Q: The target is the NIF system FeS cluster assembly NifU C-terminal domain-containing protein from Bacteroidota, possibly just one domain of it.

Target sequence: MSTSEKKELLQRIDLALNDVRPHLKVDGGNVEVVDVTEDNIVKIKWLGACENCNMSVMTMRAGIEQALRSKIPQIQSVEAVNGIELS

Starting minibinder: DEEDEEDEENENSDDPEIVYLFKIFLKRRRIARRGGGDDDDAEELIEKIEKAFARIFELFRKDPNPPPEFKKEIKSVIKLLDKLEKAIEKLQ

Co-folded model of the target and the binder:
Amino acid sequence: MSTSEKKELLQRIDLALNDVRPHLKVDGGNVEVVDVTEDNIVKIKWLGACENCNMSVMTMRAGIEQALRSKIPQIQSVEAVNGIELS
Amino acid sequence: DEEDEEDEENENSDDPEIVYLFKIFLKRRRIARRGGGDDDDAEELIEKIEKAFARIFELFRKDPNPPPEFKKEIKSVIKLLDKLEKAIEKLQ
């Protein structure tokens, strides 16, 4: 994937995350996209109160994954680089 | 002809049903927590719905065309979302 293609994909992912950001902000949290791998694995980072969440963060990650894959079918999965997510 | 908002929300989207329902959940959870999330009934419903979505997303990850148990879980989520909407009405 070229640098230009990766930048464009990251922008599409970031725009798609805006659908969930208002809902995270009510809990004092947020989310950012930090990378997308050559295998189309999206890396996100939980911000604020979401850094220390448990069940809600796991379910939110799974829901974000399905929402992103619906809009950007090439995405394989979403992984958080922080928080409590068991591999 | 029962294509009212009750079964499916027509929010000009081609989203799969599970994504559509998840967005509805996020909206209703946001409203329920607007006052800091201290209503016990609403929080209990939110927890139940989150657990149901966790199971649904796991099934969906394994098989994009899951069997009848996926449909049963979807119906359960719809019922729980209705209860959450009613709990929200009491808060407002």

All structures and binding outcomes here are computed rather than measured.

With Phe57 to Ser and Arg61 to Tyr, does the binder hold the target more tightly than the starting baseline?

A: No; predicted binding is far weaker, with no reliable bound pose. In the binder's second helix, Phe57 lies against target Ala62, Gly63 and Gln66, while Arg61 forms a salt bridge with target Glu65, despite sitting near the target's own Arg61. The mutations remove both a broad ring and a charge, so either could be responsible.

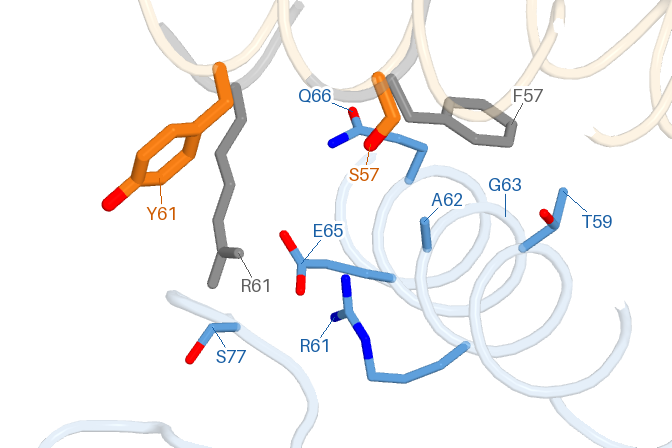
Binder Phe57 to Ser and Arg61 to Tyr near target Ala62, Gly63, Glu65 and Gln66, with old side chains gray, new ones orange and target residues blue. Here and below, any dashes link polar atoms that lie close in one sampled model; the text follows the consensus of the predictions, so the two can differ.

Q: Does Phe22 to Val weaken or strengthen the binder's association with the target?

A: It greatly weakens the predicted association. Phe22, in the binder's first helix, rests on target Met60 and Gly63, whereas the valine design has no dependable placement. Glycine leaves room for a large neighbour, and valine is probably too short to fill it.

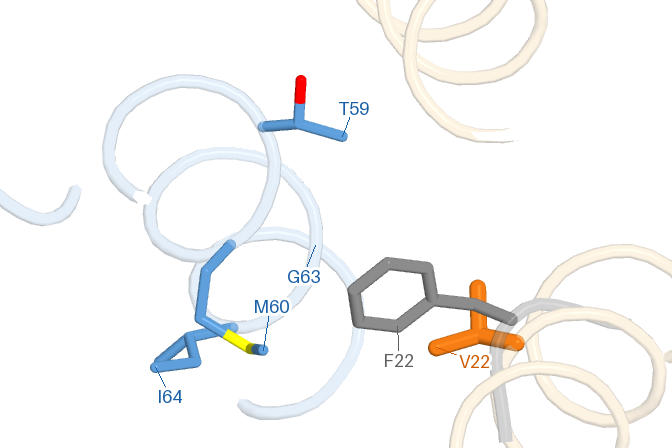
Binder Phe22 to Val beside target Met60 and Gly63.

Q: Rate binder Asp15 to Arg: helps, hurts, or neutral?

A: It helps in the prediction, and becomes the baseline. In the first helix, aspartate hydrogen-bonds to target Ser70. Arginine instead hydrogen-bonds to target Gln66 and lies along Gln66, Arg69 and Ser70. Its reach seems to outweigh both the nearby positive charge and two lost contacts: binder Leu26 with target Val20, and binder Glu50's backbone hydrogen bond to target Thr59.

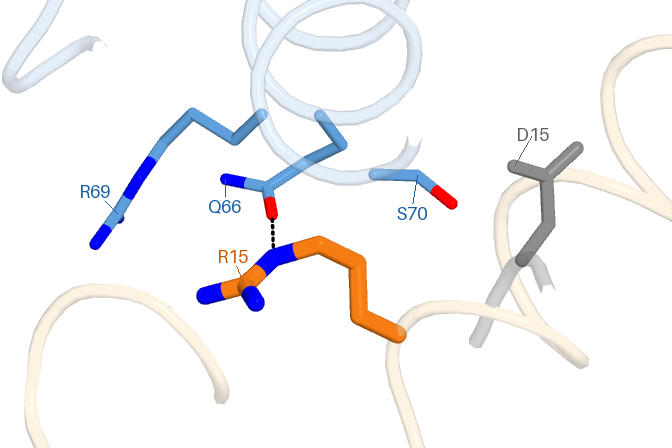
Binder Asp15 to Arg beside target Gln66, Arg69 and Ser70.

Q: With binder Phe22 to Arg, is binding tightened or loosened?

A: Greatly loosened, by the look of the prediction. No convincing pose remains once the ring against target Met60 and Gly63 is replaced. Arginine is long but charged, and valine is nonpolar but small, which suggests that this spot needs both bulk and hydrophobicity.

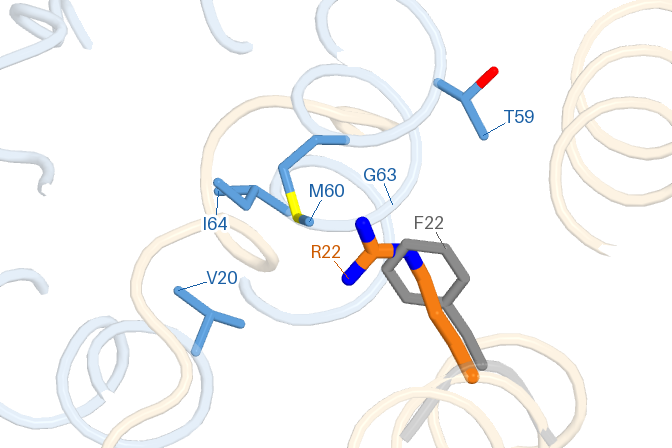
Binder Phe22 to Arg near target Val20, Met60 and Gly63.

Q: Choose one label for binder Glu50 to Lys with Phe60 to Met: beneficial, detrimental, or neutral.

A: Detrimental, as modelled. Both second-helix positions keep their partners, with 50 touching target Ser56 and 60 touching target Gln66. The contacts therefore don't explain the loss, and the charge reversal cannot be separated from the removal of the ring.

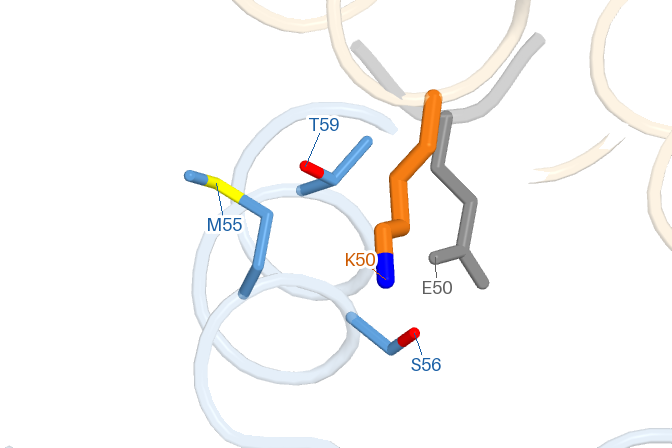
Binder Glu50 to Lys near target Met55, Ser56 and Thr59.

Q: What is the net effect of Arg33 to Lys in the baseline?

A: A net gain in predicted binding, so it is carried forward. This first-helix position keeps its salt bridge to target Asp27 and now also leans on target Val26. Lysine's flexible hydrocarbon stem may settle against the valine while its tip still meets the acid.

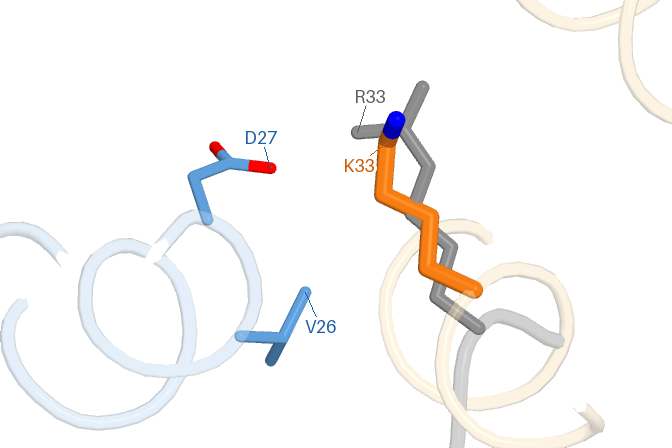
Binder Arg33 to Lys beside target Val26 and Asp27.

Q: Does a design with Leu26 to Tyr, Phe57 to Ser and Phe60 to Met bind more tightly than the baseline?

A: No; binding is predicted to be much weaker, and the binder's placement becomes uncertain. In the baseline, first-helix Leu26 nestles against target His23 and Met60, and its backbone hydrogen-bonds to that histidine. Binder Phe57 covers target Thr59, Ala62, Gly63 and Gln66, and binder Phe60 also meets Gln66. Tyrosine might crowd one patch while serine uncovers another, but no single mutation can be blamed.

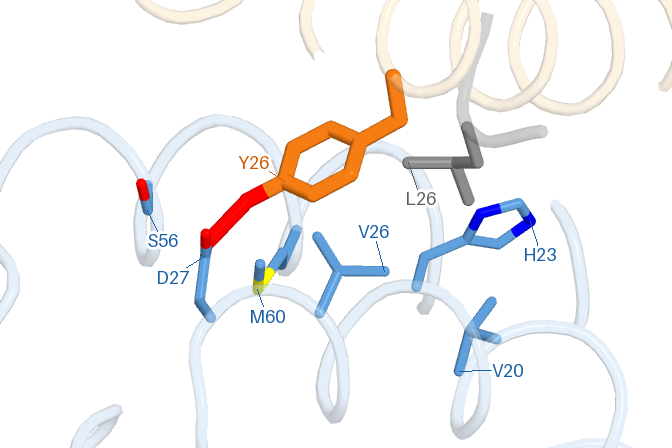
Binder Leu26 to Tyr near target Val20, His23 and Met60.

Q: Does pairing binder Leu26 to Tyr with Phe57 to Tyr weaken or strengthen the association?

A: It weakens it sharply in the model, again leaving no trustworthy pose. Binder position 57 keeps a ring but brings a polar hydroxyl to the patch around target Ala62 and Gly63, while position 26 grows beside target His23. Either site may be too snug for tyrosine.

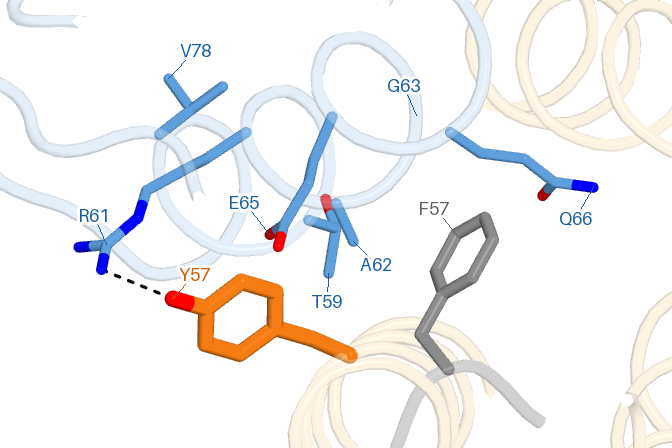
Binder Phe57 to Tyr near target Thr59, Ala62, Gly63 and Gln66.

Q: Taken together, do binder Arg15 to Trp, Arg34 to Ala and Ala54 to Gln help, hurt, or do neither?

A: They hurt predicted binding badly. Tryptophan only grazes target Gln66, giving up arginine's hydrogen bond and its packing along Gln66, Arg69 and Ser70. Binder position 34 loses a faint contact with target Val26, and position 54, already brushing target Thr59, now brushes Met58 too. The contacts change most at position 15, making it a plausible cause, though it is not isolated.

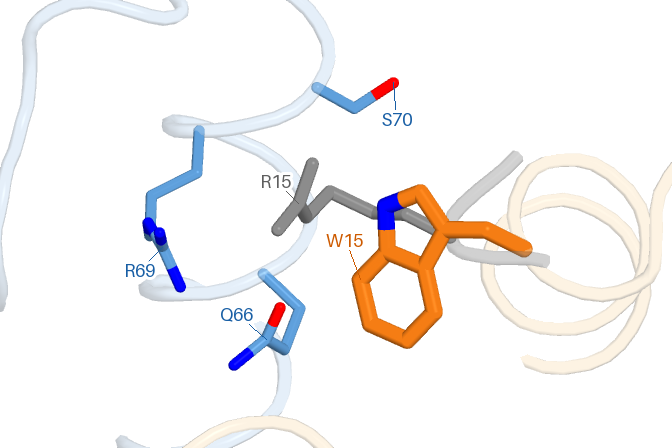
Binder Arg15 to Trp beside target Gln66, Arg69 and Ser70.

Q: Does binder Phe57 to Met tighten or loosen binding?

A: It loosens it, judging by the prediction. Methionine still meets target Ala62 and Gly63 but loses Thr59 and Gln66. Binder Glu50 regains its backbone hydrogen bond to target Thr59, apparently too little to compensate. A slender chain probably covers this stretch of helix less well than a flat ring.

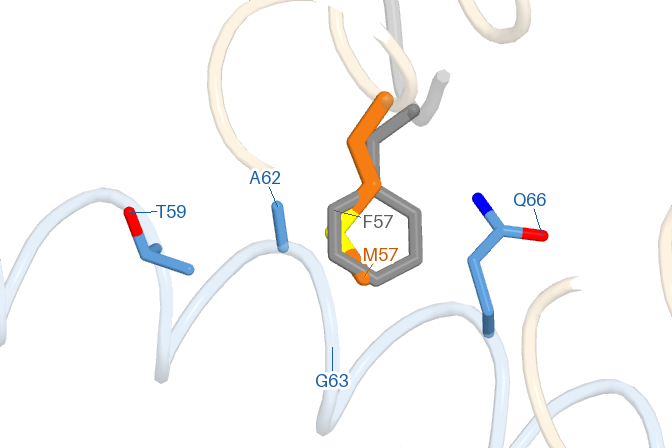
Binder Phe57 to Met beside target Thr59, Ala62, Gly63 and Gln66.

Q: Is binder Phe57 to His beneficial, detrimental, or neutral?

A: Strongly detrimental to modelled binding. Of phenylalanine's target partners, only Ala62 remains. Histidine is aromatic but smaller and more polar, and it fares worse than methionine, so a broad nonpolar surface seems to matter more than simply having a ring.

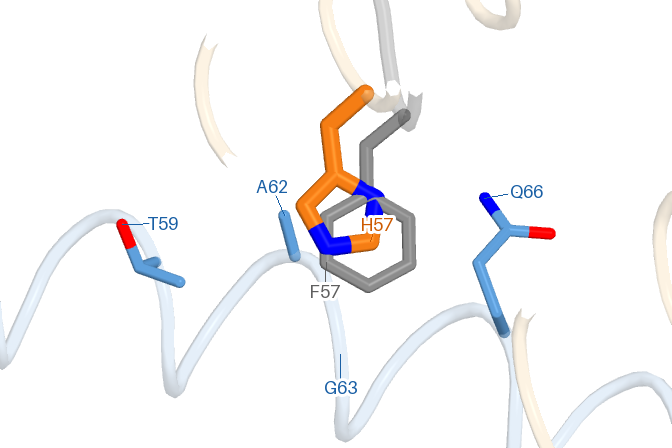
Binder Phe57 to His beside target Thr59, Ala62, Gly63 and Gln66.

Q: What is the net effect of altering the baseline with Glu2 to Val, Asp14 to Ile and Glu50 to Asp?

A: A net gain in computed binding, and all three join the baseline. Binder positions 2, in a loop, and 14, in the first helix, have no stable target contact before or after. Where binder Glu50 hydrogen-bonds to target Ser56, Asp50 bonds to both the side chain and backbone of Ser56, hydrogen-bonds to Thr59 and touches Met55.

Binder Phe25 and Leu26 also reach target Met55, and binder Arg29 hydrogen-bonds to target Asn54, though binder Phe57 leaves target Thr59. The shorter acid may let this target loop sit closer, but the other mutations could contribute.

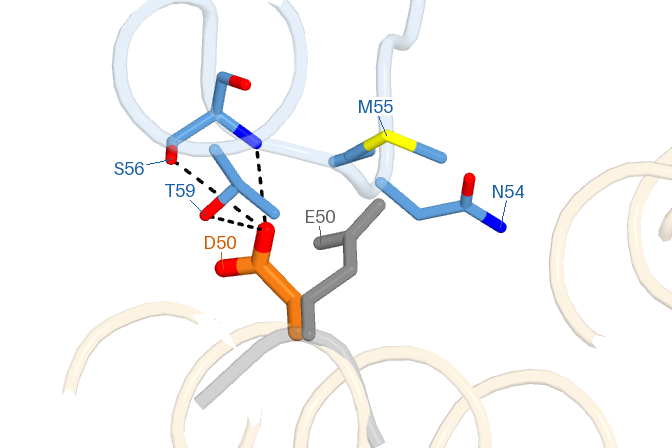
Binder Glu50 to Asp beside target Asn54, Met55, Ser56 and Thr59.

Q: With Pro16 to Asp and Lys23 to Phe, does the binder bind more tightly?

A: Yes, it is predicted to, and both first-helix mutations are kept. Binder Asp16 hydrogen-bonds to target Ser70, where proline has no lasting contact. Binder Phe23 trades lysine's salt bridge with target Asp19 for packing across Asp19, Val20, His23 and Ala67, while binder Leu26 loses target Met60. Burying that patch may be worth more than the ion pair, although the two mutations' shares are unknown.

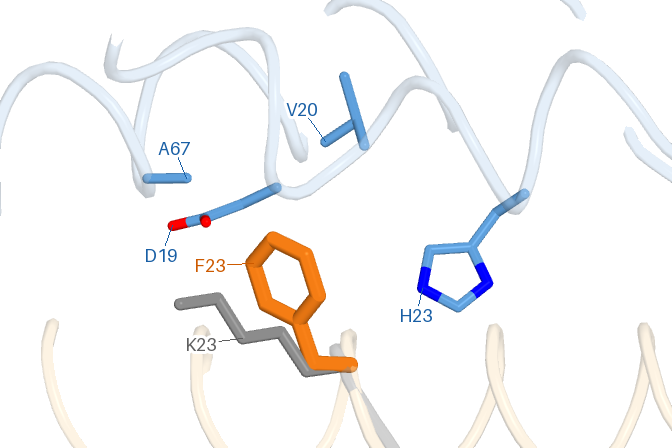
Binder Lys23 to Phe beside target Asp19, Val20, His23 and Ala67.

Q: Does binder Ala54 to Phe weaken or strengthen the association?

A: Neither, in the prediction, so the baseline stands. In the second helix, alanine skims target Thr59, whereas phenylalanine rests on target Met58. Binder Phe22 gains target Met55, but binder Asp50 loses a hydrogen bond to target Ser56. These changes may cancel.

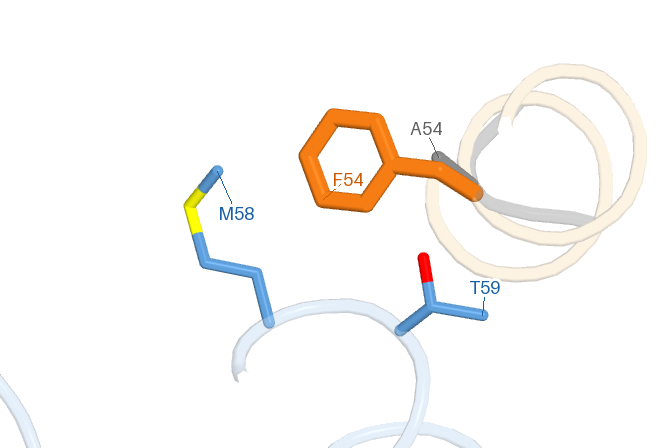
Binder Ala54 to Phe beside target Met58 and Thr59.

Q: Rate binder Ile49 to Leu: helps, hurts, or neutral?

A: Neutral, as computed, and it is not kept. Neither of these similar side chains steadily engages the target from this second-helix position. Binder Lys27 loses its contact with target His23, at no evident cost.

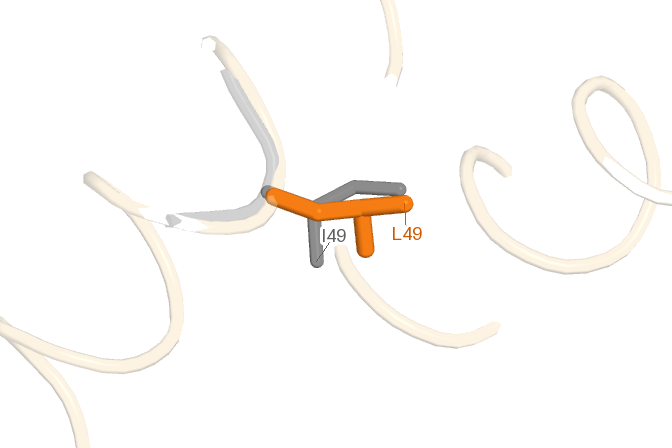
Binder Ile49 to Leu, with no target residue close enough to draw.

Q: With binder Ile24 to Arg, is binding tightened or loosened?

A: Seemingly neither in the model, so isoleucine stays. This first-helix position has no consistent target contact with either residue, which may be why the charge is tolerated. Binder Phe22 picks up target Met55 without a clear benefit.

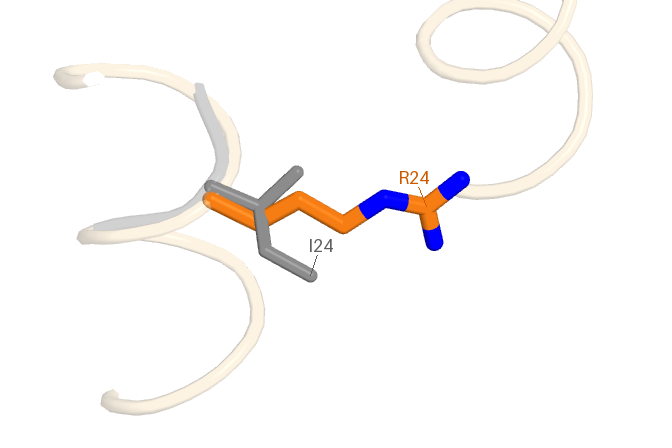
Binder Ile24 to Arg, with no target residue near enough to show.

Q: Which label fits binder Arg34 to Gln, Lys48 to Asn and Ala54 to Phe: beneficial, detrimental, or neutral?

A: Neutral for predicted binding, leaving the baseline unchanged. Binder position 34 still only grazes target Val26, and position 48, in the second helix, stays off the interface. The earlier trade recurs: binder Phe54 and Phe22 gain target Met58 and Met55 respectively, while binder Asp50 drops a hydrogen bond to target Ser56.

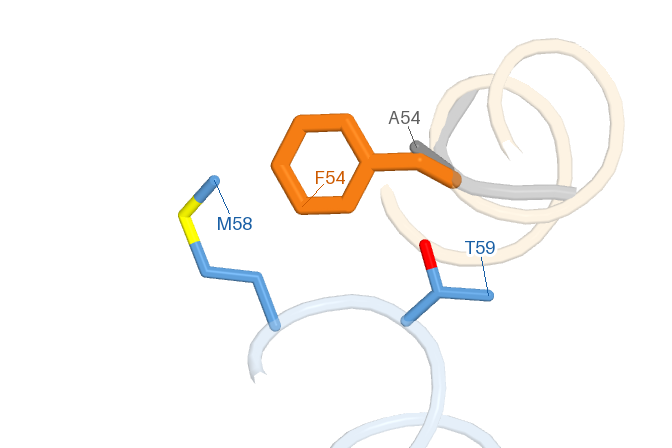
Binder Ala54 to Phe near target Met58 and Thr59.

Q: What is the net effect of binder Ile24 to Arg, Lys48 to Asn and Pro66 to Ser?

A: No net effect is predicted, and none is kept. The two helix positions and loop position 66 lack steady target contacts before and after. Binder Phe22 again reaches target Met55, which appears to count for little.

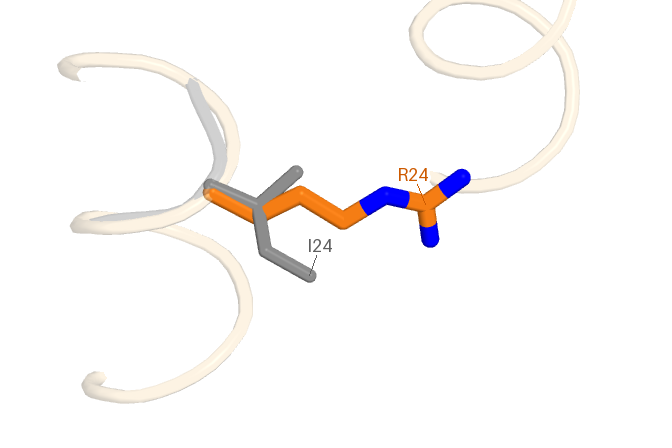
Binder Ile24 to Arg, with no target residue within drawing range.

Q: Which design is best overall?

A: The one carrying Glu2 to Val, Asp14 to Ile, Asp15 to Arg, Pro16 to Asp, Lys23 to Phe, Arg33 to Lys and Glu50 to Asp. It is predicted to bind far better than the start, with a confidently modelled interface.

Final sequence: DVEDEEDEENENSIRDEIVYLFFIFLKRRRIAKRGGGDDDDAEELIEKIDKAFARIFELFRKDPNPPPEFKKEIKSVIKLLDKLEKAIEKLQ

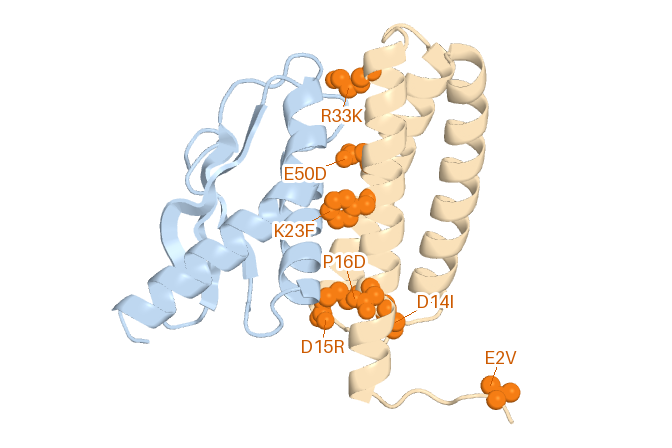
The whole final complex, with the target pale blue, the binder pale orange and side chains that differ from the start as orange spheres.

Q: What does this target want from a binder?

A: The predictions favor a hydrophobic centre, with binder Phe22 and Phe57 covering the target helix around Gly63. Beside it, binder Phe23 and Leu26 meet target His23, and binder Val19 and Phe60 meet target Gln66.

At the edges, they favor long, positively charged side chains that also pack: binder Arg15 along target Gln66, and binder Lys33 at target Val26 and Asp27. Short hydrogen-bonding acids also appear suitable, with binder Asp50 at target Ser56 and Thr59 and binder Asp16 at target Ser70. Like Phe23, however, these are supported only in combination with other mutations.

The predictions argue against smaller or more polar replacements for binder Phe22 and Phe57. Tyrosine at binder position 26 or 57, tryptophan at 15, lysine at 50 and methionine at 60 are suspect, though none appears alone. The mutations at binder positions 24, 48, 49 and 66, and a larger nonpolar side chain at 54, bring no predicted gain.